A nanobody against a Eubacteriales nucleotidyltransferase domain protein

Target sequence: MKMHSQEQIQTITKEIVDEVIQLLQENVYKIVLYGSYARGDFTKESDIDVLILLNCDKEQVMKYRKQISRLSSRIGLKNDVEVSLLLRDRETFEKQGDTLPFYKNVKKEGVALYE

Starting nanobody (VHH), numbered sequentially rather than by an antibody scheme: QVQLVESGGGLVQPGGSLRLSCAASGSNFGLKVMGWYRQAPGKQRELVAHIYVVGNTKYADSVKGRFTISRDNAKNTVYLQMNSLKPEDTAVYYCNERNSFVGSRGSVNRGSGNSWGQGTQVTVSS

In silico complex, binder last:
């Protein structure tokens, strides 16, 4: 597949958000695009990286992982791109958000898709 | 860099309507959270509305049901339709481009990741 245009990225990210909201409904706190697509320096080989923050606890987050993995694979295959959907509980993100390099980068570079 | 130009302000009677426009240039517009803020004389600038990348919206309580934010990505333009205007809506209205998903508390988007227009005056007087 050719390099995705800005319009294609918007369409793919909208599909991700719509499917995630349909699956998780009121549990969704925020959905954030991060990584090279958020920075704008992506390549053909880059994943679309999305962080999904949930209002539920860690144990409930774990219950959704398989469903989210299937969702990421389906959307990725449809659009000929790797989609990485990462689930986290809100509390862990807020507690570790200024400490771990990953969360610091998300706060620095992330783009809100839903909140 | 990014330039935001507001238009559509003016003088209107209570109960009237105005539509504000904000044209963006030099921006990755379609991947940005866009918003409208306003500042009345002697007051701090306050949020009016946000529109997110995927089209969902949020509004200040004082304008819910009366104001509608929308965007046209093909034209790199965001709009604010203001209906049922009240004298307390009198303010300078500013277009805003936000670069961060996290709110201002403890995040990198405390103004440093924001771009602002010069503002357009809205006056609602009886």
């Amino acid at each position: 597949m050719k390099m995705h245009s800005q319009e294609q990225i918007q369409t793919i990210t909208k599909e991700i958000v719509d499917e995630v909201i349909q699956l998780l409904q009121e549990n969704v706190y925020k959905i954030v695009l991060y990584g090279s697509y958020a920075r704008g320096d992506f390549t053909k080989e880059s994943d679309i990286d999305v962080l999904i923050l949930l209002n539920c606890d860690k144990e409930q987050v774990m219950k959704y992982r398989k469903q989210i993995s299937r969702l990421s694979s389906r959307i990725g295959l449809k659009n000929d791109v790797e989609v990485s959907l990462l689930l986290r509980d809100r509390e862990t993100f807020e507690k570790q958000g200024d400490t771990l390099p990953f969360y610091k980068n998300v706060k620095k570079e992330g783009v809100a898709l839903y909140e | 860099q990014v330039q935001l130009v507001e238009s559509g302000g003016g003088l209107v009677q209570p109960g009237g309507s105005l539509r504000l426009s904000c044209a963006a240039s030099g921006s990755n517009f379609g991947l940005k959270v866009m918003g409208w803020y306003r500042q009345a004389p002697g007051k701090q600038r306050e949020l009016v509305a946000h529109i997110y990348v995927v089209g969902n919206t949020k509004y200040a309580d004082s304008v819910k049901g009366r104001f509608t934010i929308s965007r046209d990505n093909a034209k790199n333009t965001v709009y604010l339709q203001m209906n049922s205007l009240k004298p307390e809506d009198t303010a300078v209205y500013y277009c805003n481009e936000r670069n961060s998903f996290v709110g201002s508390r403890g995040s990198v988007n405390r103004g440093s990741g924001n771009s602002w227009g010069q503002g357009t005056q809205v006056t609602v007087s009886s």

The site spanned helices, strands and loops of the target, with a mix of nonpolar and charged residues. All structures and binding effects described here were predicted, not measured. Each mutant was made from the reference, the best design so far, and compared with it. The first reference was the starting nanobody, whose position on the target was uncertain.

With Tyr52 to Gln in CDR2, the nanobody was expected to be a weaker binder. An aromatic ring gave way to a flexible amide, but neither version docked reliably enough to explain the loss.

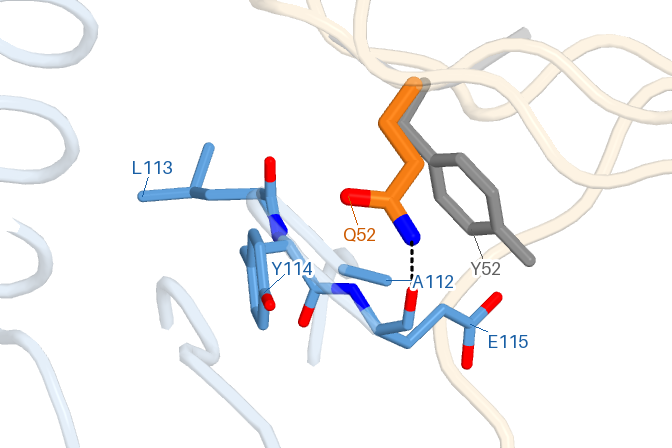
Tyr52 to Gln near target residues Ala112 to Glu115, with the old side chain gray, the new one orange and the target's residues blue. Only one of the repeated predictions is pictured each time, with dashes for its possible hydrogen bonds; the text counts only contacts that most of the models share.

Arg98 to Phe in CDR3 left predicted binding about the same. A ring replaced a positive charge, the placement remained uncertain, and the reference stood.

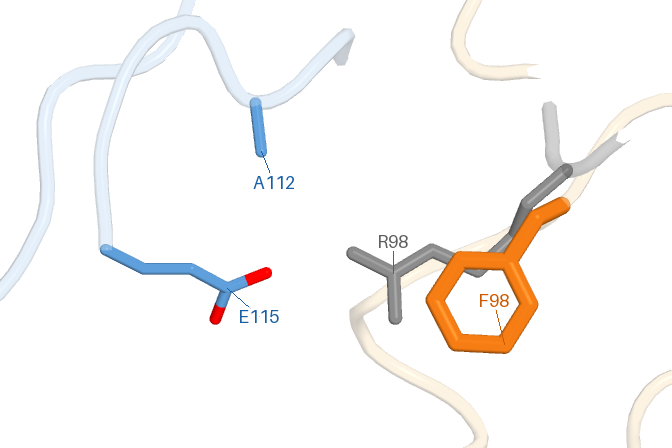
Arg98 to Phe, with target Ala112 and Glu115.

The CDR1 mutant Gly30 to Glu was expected to be a weaker binder. Glutamate adds charge and restricts the backbone, although no dependable contacts showed whether either mattered.

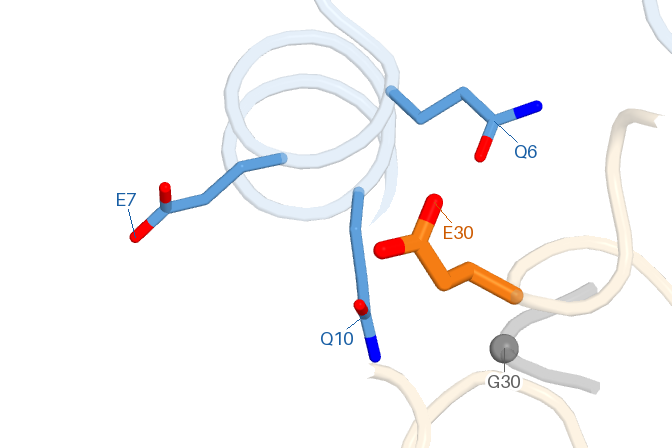
Gly30 to Glu, with target Gln6, Glu7 and Gln10.

Combining Leu31 to Gln in CDR1, Lys58 to Gly in CDR2 and Gly106 to Phe in CDR3 was expected to give a weaker binder. With the docking unresolved, no single mutation could be blamed.

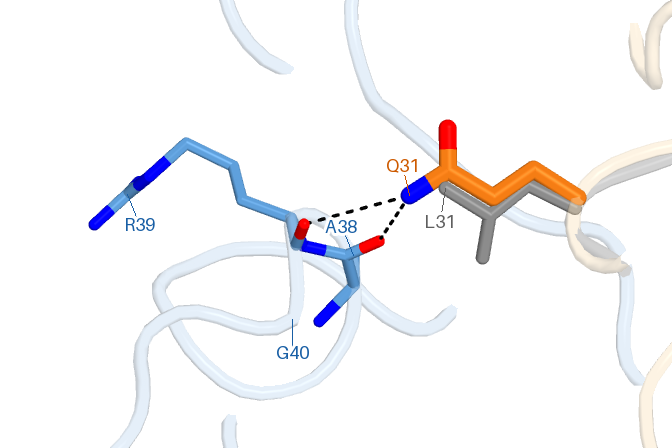
Leu31 to Gln near target Ala38, Arg39 and Gly40, with the old binder laid onto the new pose.

Tyr52 to Glu was also expected to make a weaker binder. An acid took the place of the CDR2 ring, again without trustworthy contacts.

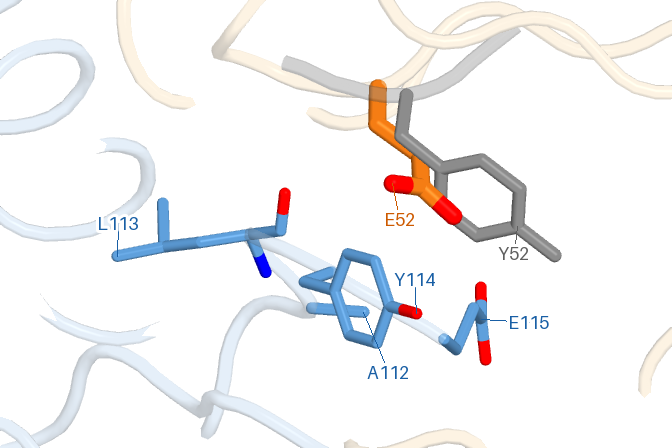
Tyr52 to Glu, with target residues Ala112 to Glu115.

A weaker binder was likewise expected from Tyr52 to Asn. The placement stayed doubtful, but losses with glutamine, glutamate and asparagine suggested that a smaller polar group could not stand in for the ring.

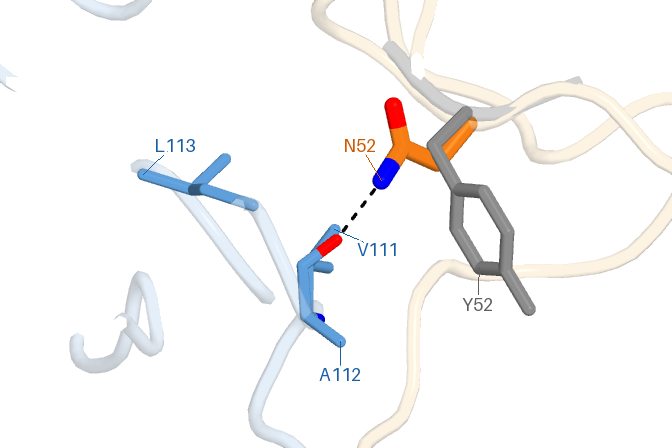
Tyr52 to Asn near target Val111, Ala112 and Leu113, with the old binder laid onto the new pose.

Val102 to Ser in CDR3 was expected to bind about as well as the reference. Trading a nonpolar branch for a hydroxyl did not settle the docking, and valine was kept.

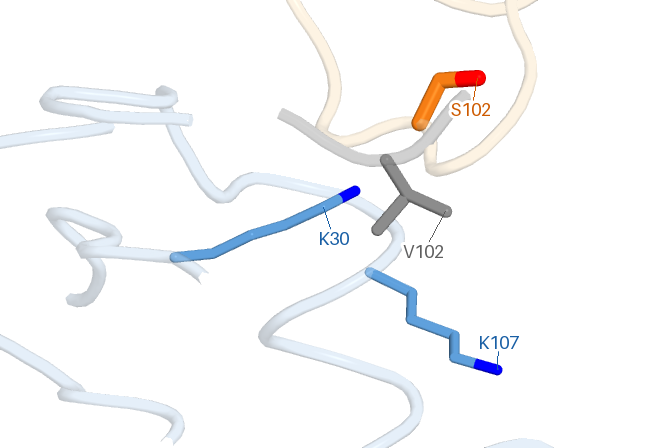
Val102 to Ser, with target Lys30 and Lys107.

The mutant carrying Tyr52 to Trp and Lys58 to Thr in CDR2, plus Ser100 to Gly in CDR3, was expected to be a weaker binder. No reliable interface emerged to separate the effects of the larger ring, the lost charge and the more flexible loop.

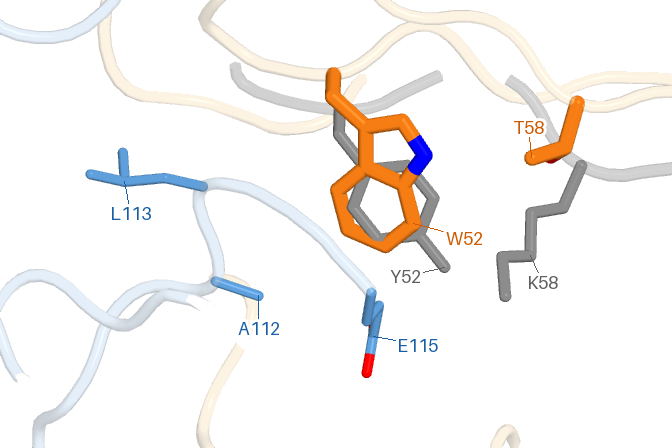
Tyr52 to Trp and Lys58 to Thr, with target Ala112, Leu113 and Glu115.

Met34 to Gln in CDR1 was expected to yield a stronger binder, and became the reference. Methionine had no dependable contacts to compare, and glutamine did not consistently touch the target. The benefit may have been indirect, perhaps through the shape of the loop.

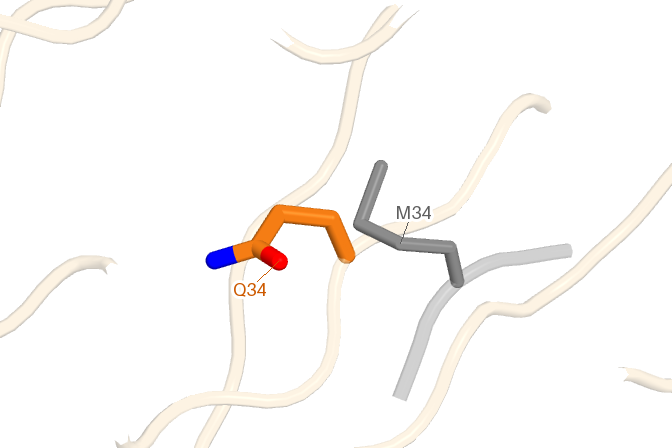
Met34 to Gln, with no target residue close enough to be drawn.

With Ser100 to Ala in CDR3, the nanobody was expected to be a much stronger binder. Serine had only grazed target Gly110. Alanine nestled against target Val32, Gly110, Val111 and Ala112, while its backbone hydrogen-bonded to Lys30 and to the backbone of Gly110. Removing the hydroxyl probably let the loop sit closer to this largely nonpolar patch.

The interface also shifted elsewhere. Nanobody Lys32 and Asn99 gained hydrogen bonds to the backbones of target Ala38 and Lys107, respectively, and Phe101 reached target Leu53. Nanobody Val54, Asn73 and Asn99 lost their respective packing against target Leu113, Glu7 and Glu109. This mutant became the reference.

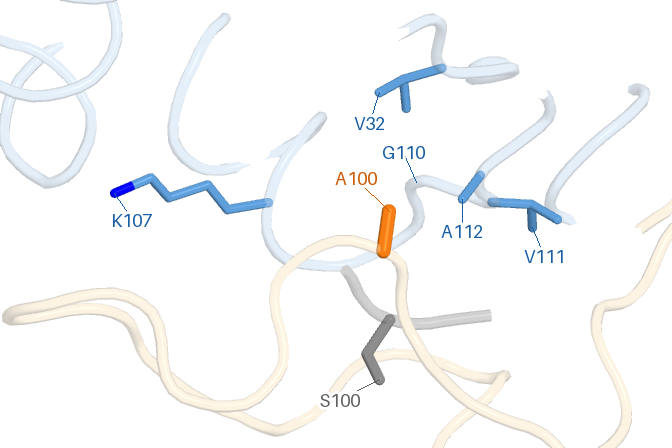
Ser100 to Ala, with target Val32, Lys107, Gly110, Val111 and Ala112.

Together, Gly30 to Glu in CDR1, Val53 to Ile in CDR2 and Arg98 to Ser in CDR3 were expected to produce a much weaker binder. Gly30 had made backbone hydrogen bonds to target Gln6 and Gln10, whereas glutamate kept only the latter and brought its charge near target Glu7. Ile53 still touched target Leu113 and added Val111, but Ser98 gave up arginine's salt bridge to target Glu115.

Nanobody Asn28 and Leu31 also lost contact with target Tyr37, and new packing by Val54 and Lys58 evidently did not compensate. Charge repulsion and the broken salt bridge were plausible causes, though neither was tested alone in this reference.

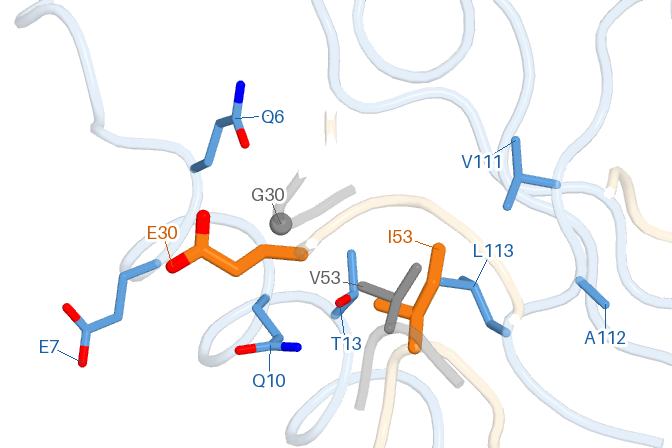
Val53 to Ile and Gly30 to Glu, with target residues including Gln6, Glu7, Gln10, Val111 and Leu113.

Phe29 to Leu in CDR1 was expected to make a much weaker binder. Both side chains merely brushed target Gln6, so direct contact explained little. However, nanobody Asn28 lost its hydrogen bond to the backbone of target Tyr37 and its contact with Gly40, and Leu31 came away from Tyr37. The ring probably supported the loop shape that positioned these neighbors.

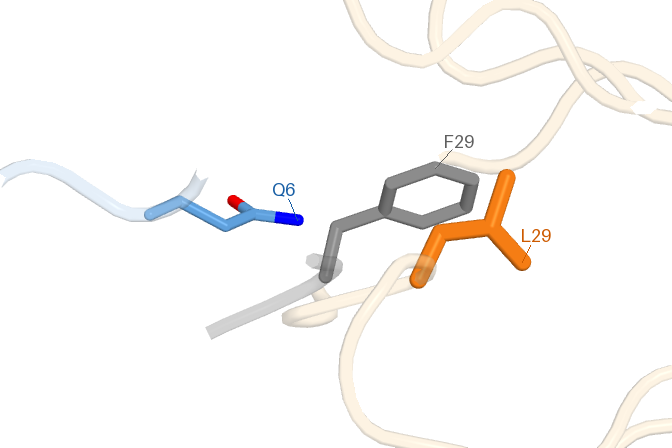
Phe29 to Leu, with target Gln6.

Val33 to Asp in CDR1, joined by Asn99 to Leu and Arg110 to Glu in CDR3, was expected to give a much stronger binder. Where valine had rested against target Ala112, aspartate hydrogen-bonded to that residue's backbone, a natural partner for a carboxylate. Leu99 exchanged asparagine's hydrogen bonds to the backbones of target Lys107 and Lys108 for packing against Glu109.

Nanobody Arg110 had lightly touched target Lys108. Glutamate made no lasting contact, but may have relieved repulsion between the positive charges. Nanobody Val54 regained target Leu113, while Ala100 lost its packing against Gly110. The three mutations were carried forward together, their individual contributions unknown.

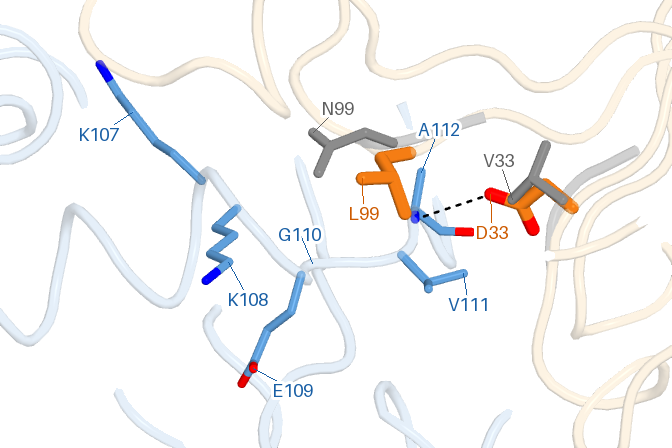
Asn99 to Leu and Val33 to Asp, with target residues Lys107 to Ala112.

A much weaker binder was expected when Leu31 to Gly in CDR1 accompanied Ala100 to Glu and Phe101 to Trp in CDR3. Leu31 had lain against target Ile9, Tyr37 and Phe42, and Phe101 among target Lys30, Val32, Leu53, Phe93, Val106 and Lys107. The mutant could no longer be placed reliably. Removing leucine's side chain, putting a charge in alanine's snug position or enlarging the ring could each have disrupted nonpolar packing.

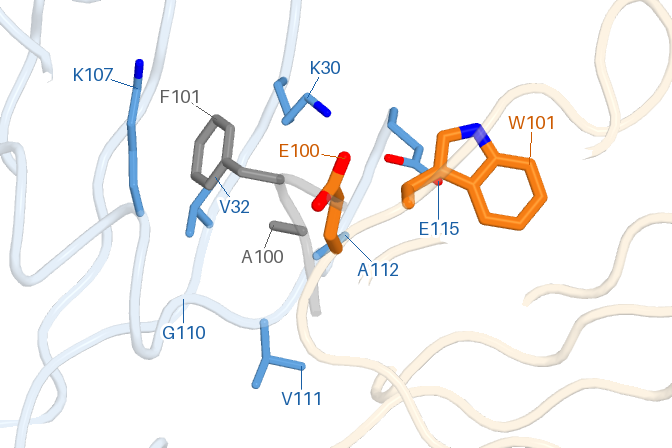
Phe101 to Trp and Ala100 to Glu near target Lys30, Val32, Lys107 and Ala112, with the mutant laid onto the earlier design's pose.

The combination of Tyr52 to Asn in CDR2 with Ala100 to Tyr and Asn109 to Val in CDR3 was expected to be a much weaker binder. Tyr52 had leaned on target Ala112 and Glu115 and hydrogen-bonded to the latter, while Asn109 had scarcely reached target Lys108. The mutant's docking was uncertain. Losing the ring at 52 and crowding position 100 were both plausible explanations.

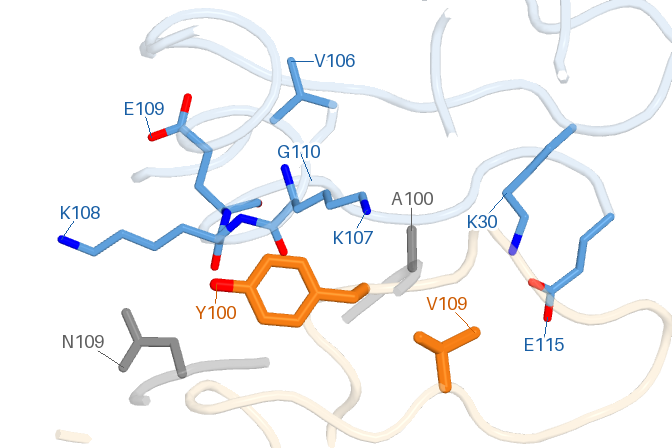
Ala100 to Tyr and Asn109 to Val near target Lys30 and Val106 to Gly110, with the mutant laid onto the earlier design's pose.

The best design overall carried Val33 to Asp, Met34 to Gln, Asn99 to Leu, Ser100 to Ala and Arg110 to Glu. It had a confidently modelled interface and was expected to be a much stronger binder than the starting nanobody.

Final sequence: QVQLVESGGGLVQPGGSLRLSCAASGSNFGLKDQGWYRQAPGKQRELVAHIYVVGNTKYADSVKGRFTISRDNAKNTVYLQMNSLKPEDTAVYYCNERLAFVGSRGSVNEGSGNSWGQGTQVTVSS

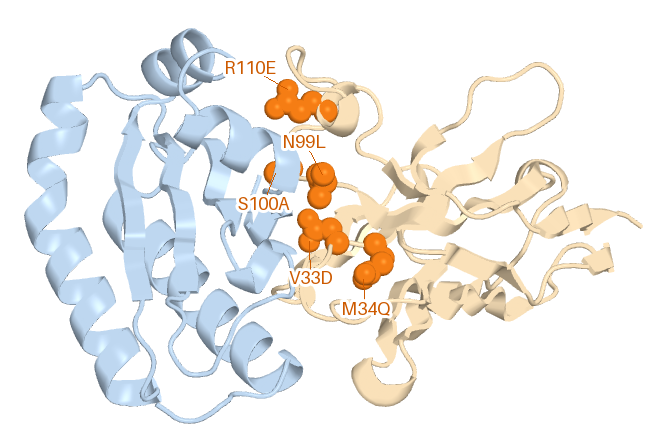
The final complex, with the target pale blue, the binder pale orange and the side chains that differ from the start as orange spheres.

For this target, the predictions favored a small nonpolar residue at nanobody position 100, with alanine lying against target Val32, Val111 and Ala112. Phe101 and Leu31 covered nonpolar patches around target Phe93 and Tyr37, respectively. Tyr52 and Arg98 supplied a ring, a hydrogen bond and a positive charge for target Glu115. In CDR1, the predictions favored Phe29, probably as a loop support, and Gly30 beside target Gln6 and Gln10, with Asn28 and Lys32 bonding to the target's backbone. Gln34 helped without steady contact, and Asp33, Leu99 and Glu110 were supported only as a set.

The predictions argued against smaller polar residues at 52, leucine at 29 and glutamate at 30. Bulk or charge at 100 also looked unfavorable, although both were tried only alongside other mutations.